# Mutating a nanobody against an Actinomycetes ASCH domain

The site on this ASCH domain-containing protein from Actinomycetes mixed two kinds of chemistry. Helices offered leucine, alanine and tyrosine surfaces, while a neighbouring loop crowded acidic side chains and an arginine among glycines. A binder had to cover the nonpolar patches while accommodating charges of both signs.

Target sequence: MWPRIGALRTLALGTPGELRATLNTLVLAGVKTATAGRLAEYAEEGEELEQVGERLVLVDDNDALAGVVEITGVEVVRFGDVPWEFARAEGEGDRSIEEWRAGHSAYWARLGTPVDDDTPIVCLRLRLVSGGEGGVASGDLGT

Starting nanobody (VHH): QVQLQESGGGLVQPGGSLRLSCAASGTMQTNIQPGWYRQAPGKERELVASIELYKVEIYAESVEGRFTISRDNVKNTLYLQMNSLKPEDTAMYYCRDDHLESWGQGTQVTVSS

Here is the predicted structure of the unmutated complex.
């Protein structure tokens, strides 16, 4: 079961260290607007799919708030059918869908959870709502 | 601001080897798909090799099996080991990170019989 911060699920991108820091930076810069996960992980963790409009807490390696995102799309797609438009929205520098598949295949194989073309993938679309702690000063500007 | 400095080019005979280096200086560069590019006279610049974000190495067909890209994160240096060099590998070689728009001066590799 994924951790919560307050009422919100956390989103922990990639593996801890350099990869997570890079992926978080891409989200915080507005470059990464999509992320992919194995559908099987949801069952393994006892979690339901995210819903459009749901907010998640993007976390760093200390499980601290790095930002808040809002889910703008949820789709389950066979790995071999993930469209290039989704891969581009991931903002991870891939030049083709073949590069995206090669990278993600390698990633999941390294984790001991290899995928093939038939593996169901949860394709999330998201946008940054706020970045980092203290995006709003205590007492804010009022209106 | 990141500055990139290529080195290791030179004149070599066919079948020879060279190792190119790319040192980054200045502030932190992004780690998204750093790579080597080359441009021969009268041709467009082309990708030679890159390291994908998830560490998959990507090579142009013309160099696969002969060239090896690697990265030393401690030295903040990108390398290109070039073996079995051919005359068609003659070009100016450049390094860059895909999210940076800057190109260095490049390093000339000349393979002549």

Everything said here about structures and binding comes from computational prediction, not measurement. Residues are numbered sequentially along each chain, without an antibody numbering scheme.

At the start, the binder's CDR1 lay against the target's G91–R95 loop, CDR2 reached the helices around target L19 and Y107, and CDR3 met target R95. A script chose the mutations. Each variant was built from and compared with the reference, the best design up to that point, which changed only where stated.

## I32L + Q33W + V56Y

According to the prediction, I32L + Q33W + V56Y made the binder worse at holding the target. In CDR1, I32 had rested against target L26, E92 and G93, and Q33 had hydrogen-bonded to G93, D94 and R95. CDR2's V56 had only grazed the helix around target A102. The variant could not be placed reliably, though tryptophan would probably struggle to replace glutamine's polar bonds.

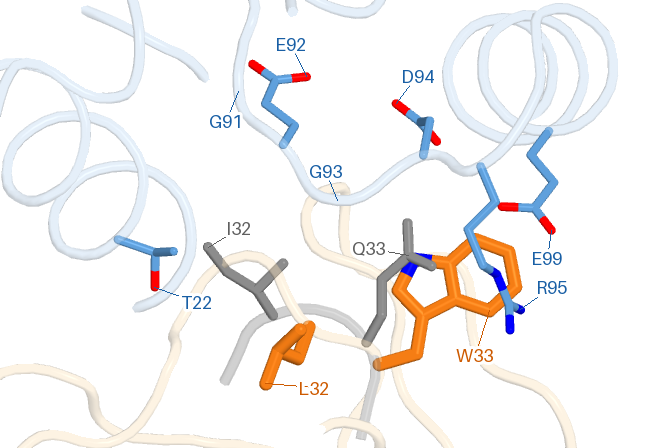
Q33W and I32L beside the target's G91–R95 loop, with old side chains in gray, new ones in orange and target residues in blue. Each close-up shows one of several predicted models, with close polar atoms joined by dashes; the text goes by what most predictions agree on, which may be fewer bonds.

## N31H + Q33R + D98S

N31H + Q33R + D98S probably impaired binding, and gave no dependable pose. CDR1's N31 had no steady contact, but Q33 and CDR3's D98 had both engaged target R95. Arginine may have brought a like charge near R95 just as serine removed its salt-bridge partner.

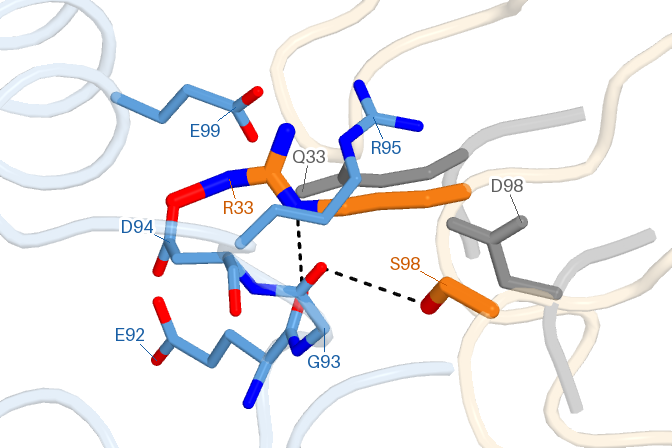
Q33R and D98S with target residues E92–R95 and E99.

## I32V

Predicted affinity after I32V stood below that of the reference, and the binding position became uncertain. Valine is one carbon shorter than isoleucine and may have filled the space by target L26, E92 and G93 less well.

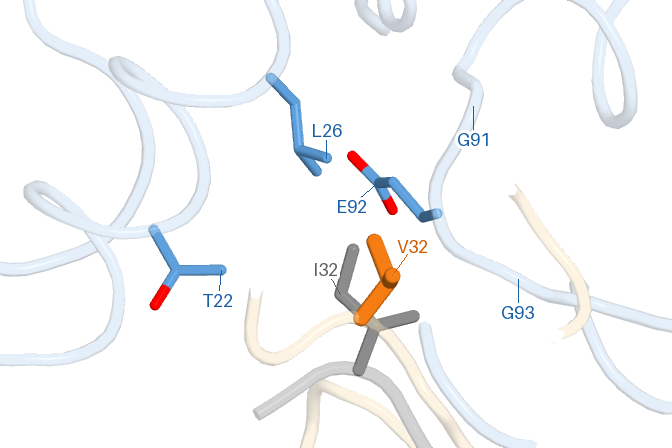
I32V with target T22, L26 and G91–G93.

## I32Y + Y54F + I58V

The I32Y + Y54F + I58V variant was predicted to bind worse than the reference, with no trustworthy pose. CDR2's Y54 had lain among target L19, G103, H104 and Y107 and hydrogen-bonded to E92. Phenylalanine lacks its hydroxyl, but enlarging residue 32 or trimming I58, which touched target E99, could also have been responsible.

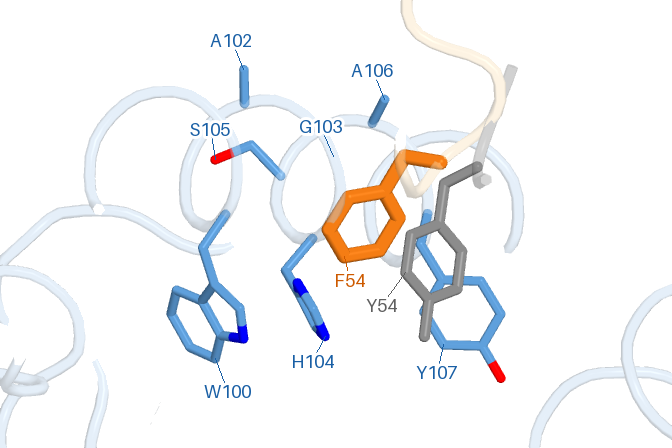
Y54F laid onto the reference pose, beside target G103, H104 and Y107.

## Q29D

Weaker binding was computed for Q29D, and the complex could not be modelled with confidence. CDR1's Q29 had no steady partner, so the contacts did not explain the result.

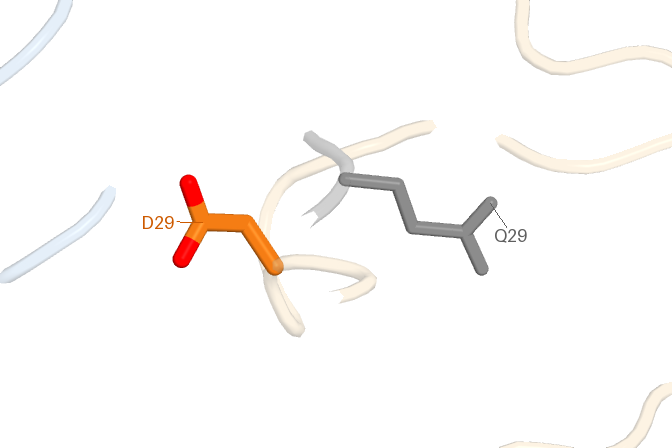
Q29D laid onto the reference pose, with no target residue close enough to draw.

## N31L + I32V + I58L

By the prediction, N31L + I32V + I58L left the binder worse at holding the target, without a reliable placement. I32V had already been unfavourable alone and may have sufficed here, obscuring any effect of leucine at the non-contacting position 31 or at position 58, beside target E99.

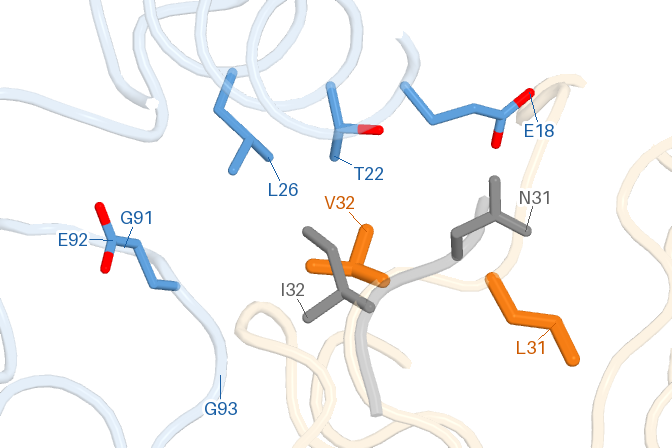
I32V and N31L with target E18, T22, L26 and G91–G93.

## D98R

D98R probably weakened binding. The aspartate had formed a salt bridge with target R95, so reversing its charge plausibly turned attraction into repulsion. No pose was firm enough to check this.

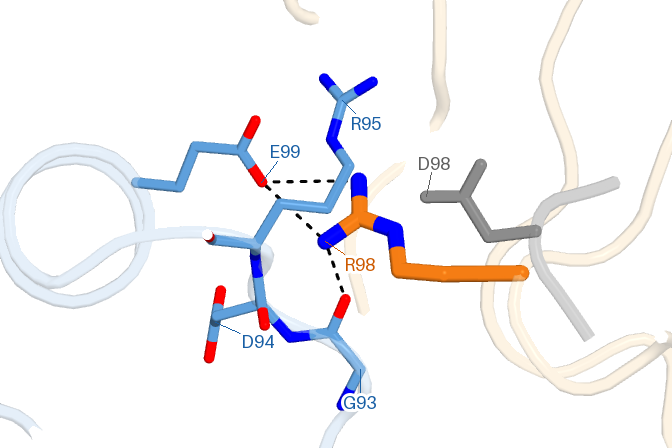
D98R with target G93, D94, R95 and E99.

## N31L + E52N + L53I

Expected affinity after N31L + E52N + L53I stood above that of the reference. CDR2's E52 had sat close to the like-charged target D94, whereas neutral N52 only brushed D94, E99 and G103. I53 kept leucine's contacts with target L19 and E92 and added L23. L31 had no steady partner.

Elsewhere, binder Y54 gained a hydrogen bond to target H104, V56 settled against A102 and framework N73 met E18, while Q33 lost its bond to D94. Relief of charge repulsion was a plausible cause, though no mutation was isolated. This variant became the reference.

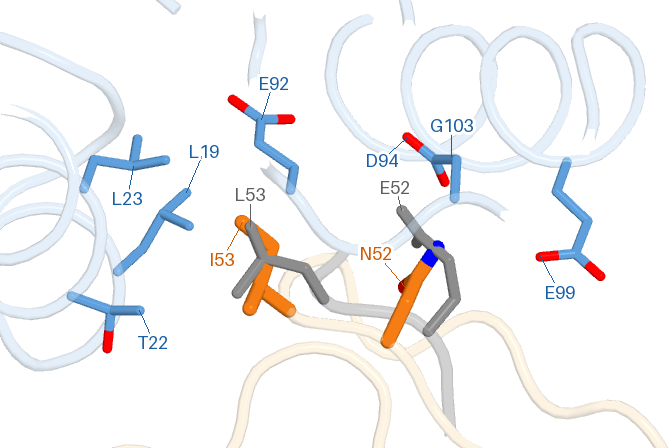
L53I and E52N with target L19, L23, E92, D94 and E99.

## Y54R + K55D + H99Q

The Y54R + K55D + H99Q variant bound worse than the reference in the prediction. R54 formed a salt bridge with target E92 and kept L19, Y107 and a backbone hydrogen bond to R110, but lost G103 and H104. Binder position 55 still only skimmed R110, and CDR3's position 99 lost its faint touch on G93. Binder I53 gained target T22 as V56 left A102. The salt bridge may not have repaid the loss of the aromatic ring.

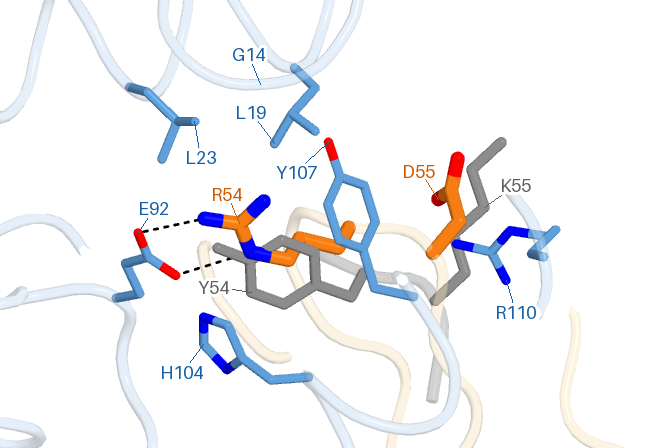
Y54R and K55D with target L19, E92, H104, Y107 and R110.

## Q33W

The computation for Q33W gave weaker binding. In this reference, Q33 touched target G93 and hydrogen-bonded to E99. Tryptophan spread across G93, D94, R95 and E99 but lost that bond, suggesting that covering charged groups with a largely nonpolar ring was a poor exchange.

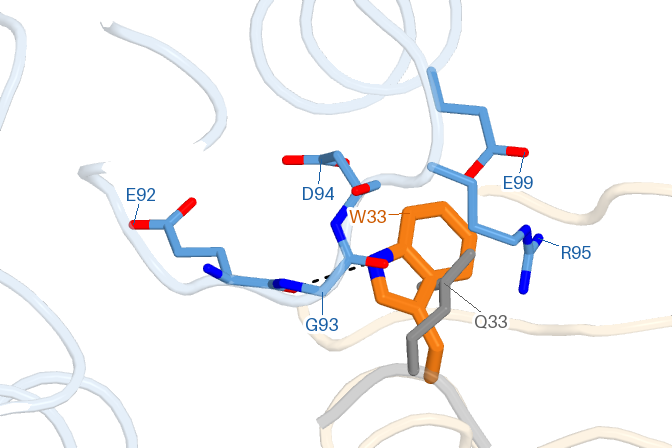
Q33W with target E92–R95 and E99.

## I53W + Y54R + I58L

According to the prediction, I53W + Y54R + I58L made the binder far worse at holding the target, and no credible pose emerged. Tryptophan may have been too large for I53's place among target L19, L23 and E92, but Y54's ring was also removed and the side chain against target E99 reshaped.

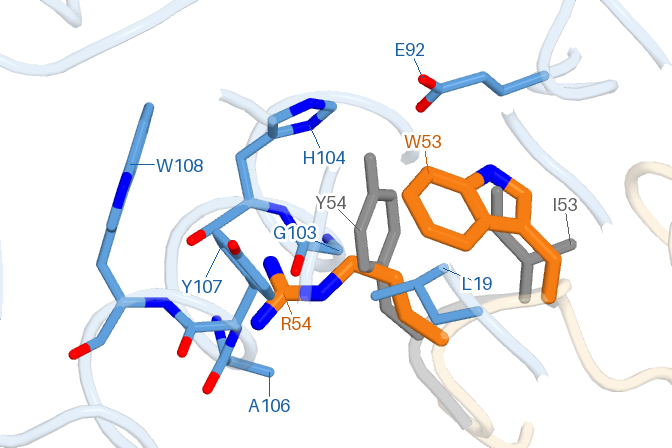
Y54R and I53W laid onto the reference pose, with target L19, E92, H104 and Y107.

## I58K

I58K probably made little difference to binding. Lysine replaced a nonpolar contact with target E99 by a salt bridge, but also approached the positive R95, and the two effects may have cancelled. I58 was retained.

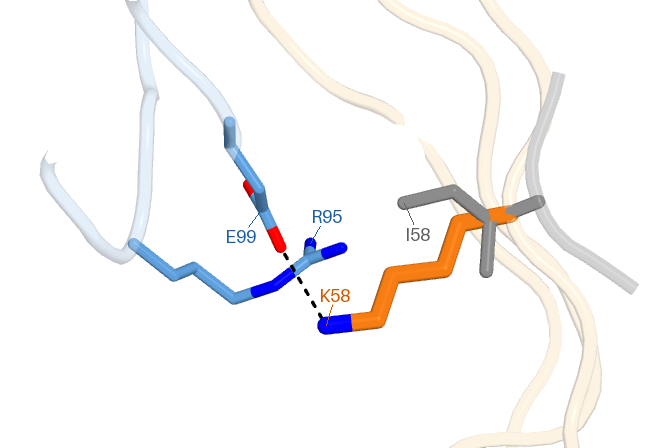
I58K with target R95 and E99.

## I32L

Modelled affinity after I32L stood above that of the reference. I32 had been touching target L26 and E92, and leucine also reached G93, although binder I53 lost target L23. With the same volume but branching farther from the backbone, leucine perhaps fitted the loop better. Its earlier appearance, with other mutations on the starting design, had given no sign of this. I32L was carried forward.

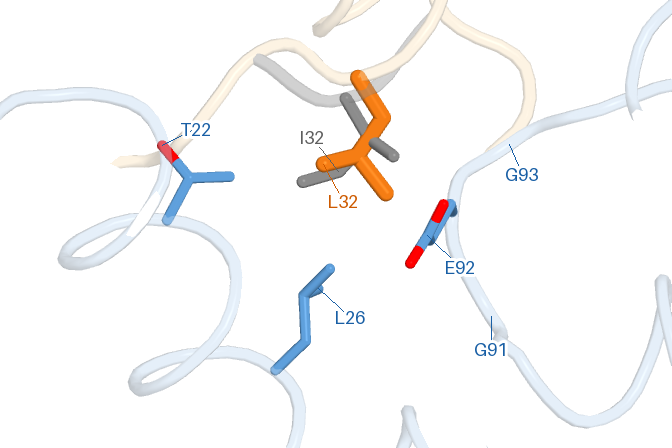
I32L with target T22, L26 and G91–G93.

## Y54R + D98S

The Y54R + D98S variant was predicted to bind worse than the reference. R54 again formed a salt bridge with target E92, but lost G103 and the hydrogen bond to H104, and neared the target's positive K32. S98 only brushed R95, which D98 had lain against. Binder Q33 lost target R95 and E99, and V56 shifted from A102 to G103. New contacts, including binder I53 with target L23 and a salt bridge from K55 to E18, apparently did not compensate.

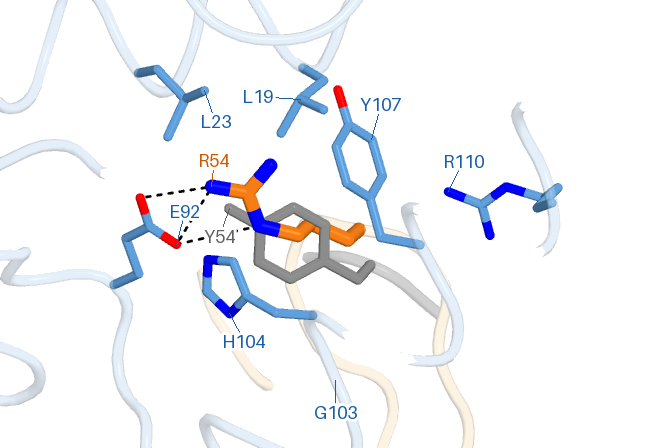
Y54R with target L19, E92, H104, Y107 and R110.

## V56Y + H99Q

Tighter binding was computed for V56Y + H99Q. Valine had rested on target A102, while tyrosine extended over A102, G103 and A106, small residues that leave a helix face open to a flat ring. Binder position 99 had no steady contact before or after, making Y56 the likelier contributor, though it was not tested alone. Binder Q29 gained a hydrogen bond to target T22, which I53 also touched, while Y54 gave up G103 and H104. Both mutations entered the reference.

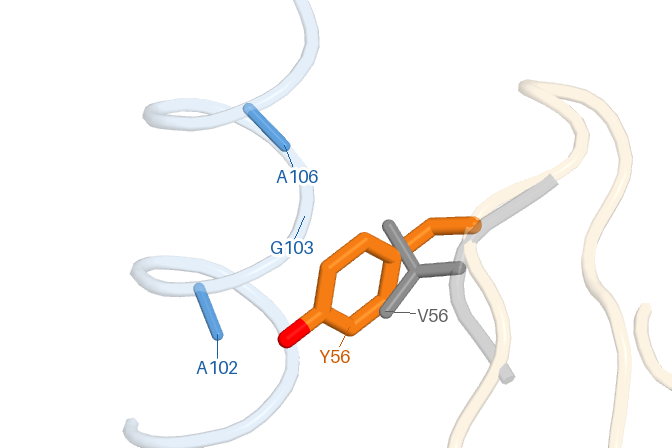
V56Y with target A102, G103 and A106.

## Q29K + Q33K + K55E

Q29K + Q33K + K55E made the binder worse at holding the target, according to the prediction. K29 traded the hydrogen bond to target T22 for contact with E18, which position 55 stopped grazing. K33 formed salt bridges with target D94 and E99, but lost the bond to G93's backbone and sat near R95. Binder Y37 gained a hydrogen bond to R95, and Y54 regained H104. The lost hydrogen bonds and the like charge may have outweighed these gains.

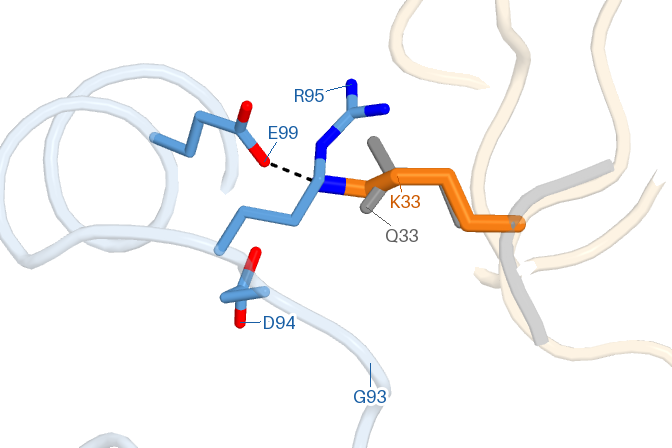
Q33K with target G93, D94, R95 and E99.

## What the predictions favor at this site

The best design carried N31L + I32L + E52N + L53I + V56Y + H99Q. It was predicted to bind far better than the start, with moderate confidence in the modelled interface.

Best design: QVQLQESGGGLVQPGGSLRLSCAASGTMQTLLQPGWYRQAPGKERELVASINIYKYEIYAESVEGRFTISRDNVKNTLYLQMNSLKPEDTAMYYCRDDQLESWGQGTQVTVSS

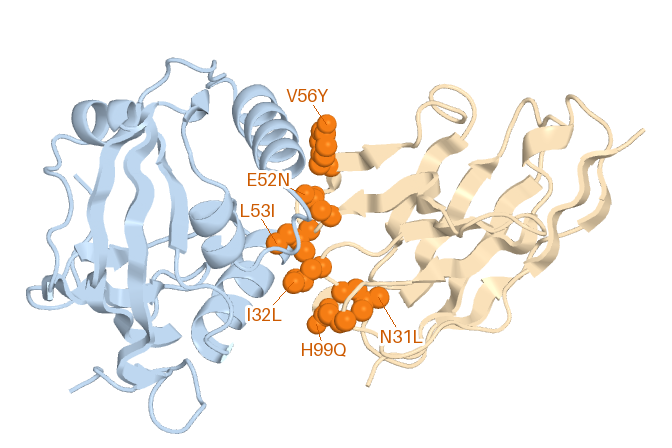
The whole final complex, with the target in pale blue, the binder in pale orange and side chains that differ from the start as orange spheres.

On the helices, the predictions favored aliphatic and aromatic side chains: binder I53 against target L19 and T22, Y54 between L19 and Y107 with a hydrogen bond to E92, and Y56 over A102, G103 and A106. Binder Q29 and N73 added hydrogen bonds to target T22 and E18.

At the loop, they favored leucine at binder position 32, against target L26, E92 and G93, and mostly neutral polar residues around the charges. Binder Q33 bonded to the G93 backbone and E99, S50 bonded to R95, and N52 avoided placing an acid beside D94. Aspartate was worth keeping at position 98, while position 58 tolerated isoleucine or lysine.

The predictions argued against valine at binder position 32, tryptophan at 33, aspartate at 29 and arginine at 98. Arginine at 54 and positive residues at 33 also appeared only in variants predicted to bind worse, though always with other mutations. With target R95 lying among acidic residues, a new salt bridge could bring a repulsion with it, and shape fit and neutral hydrogen bonding appeared the better route.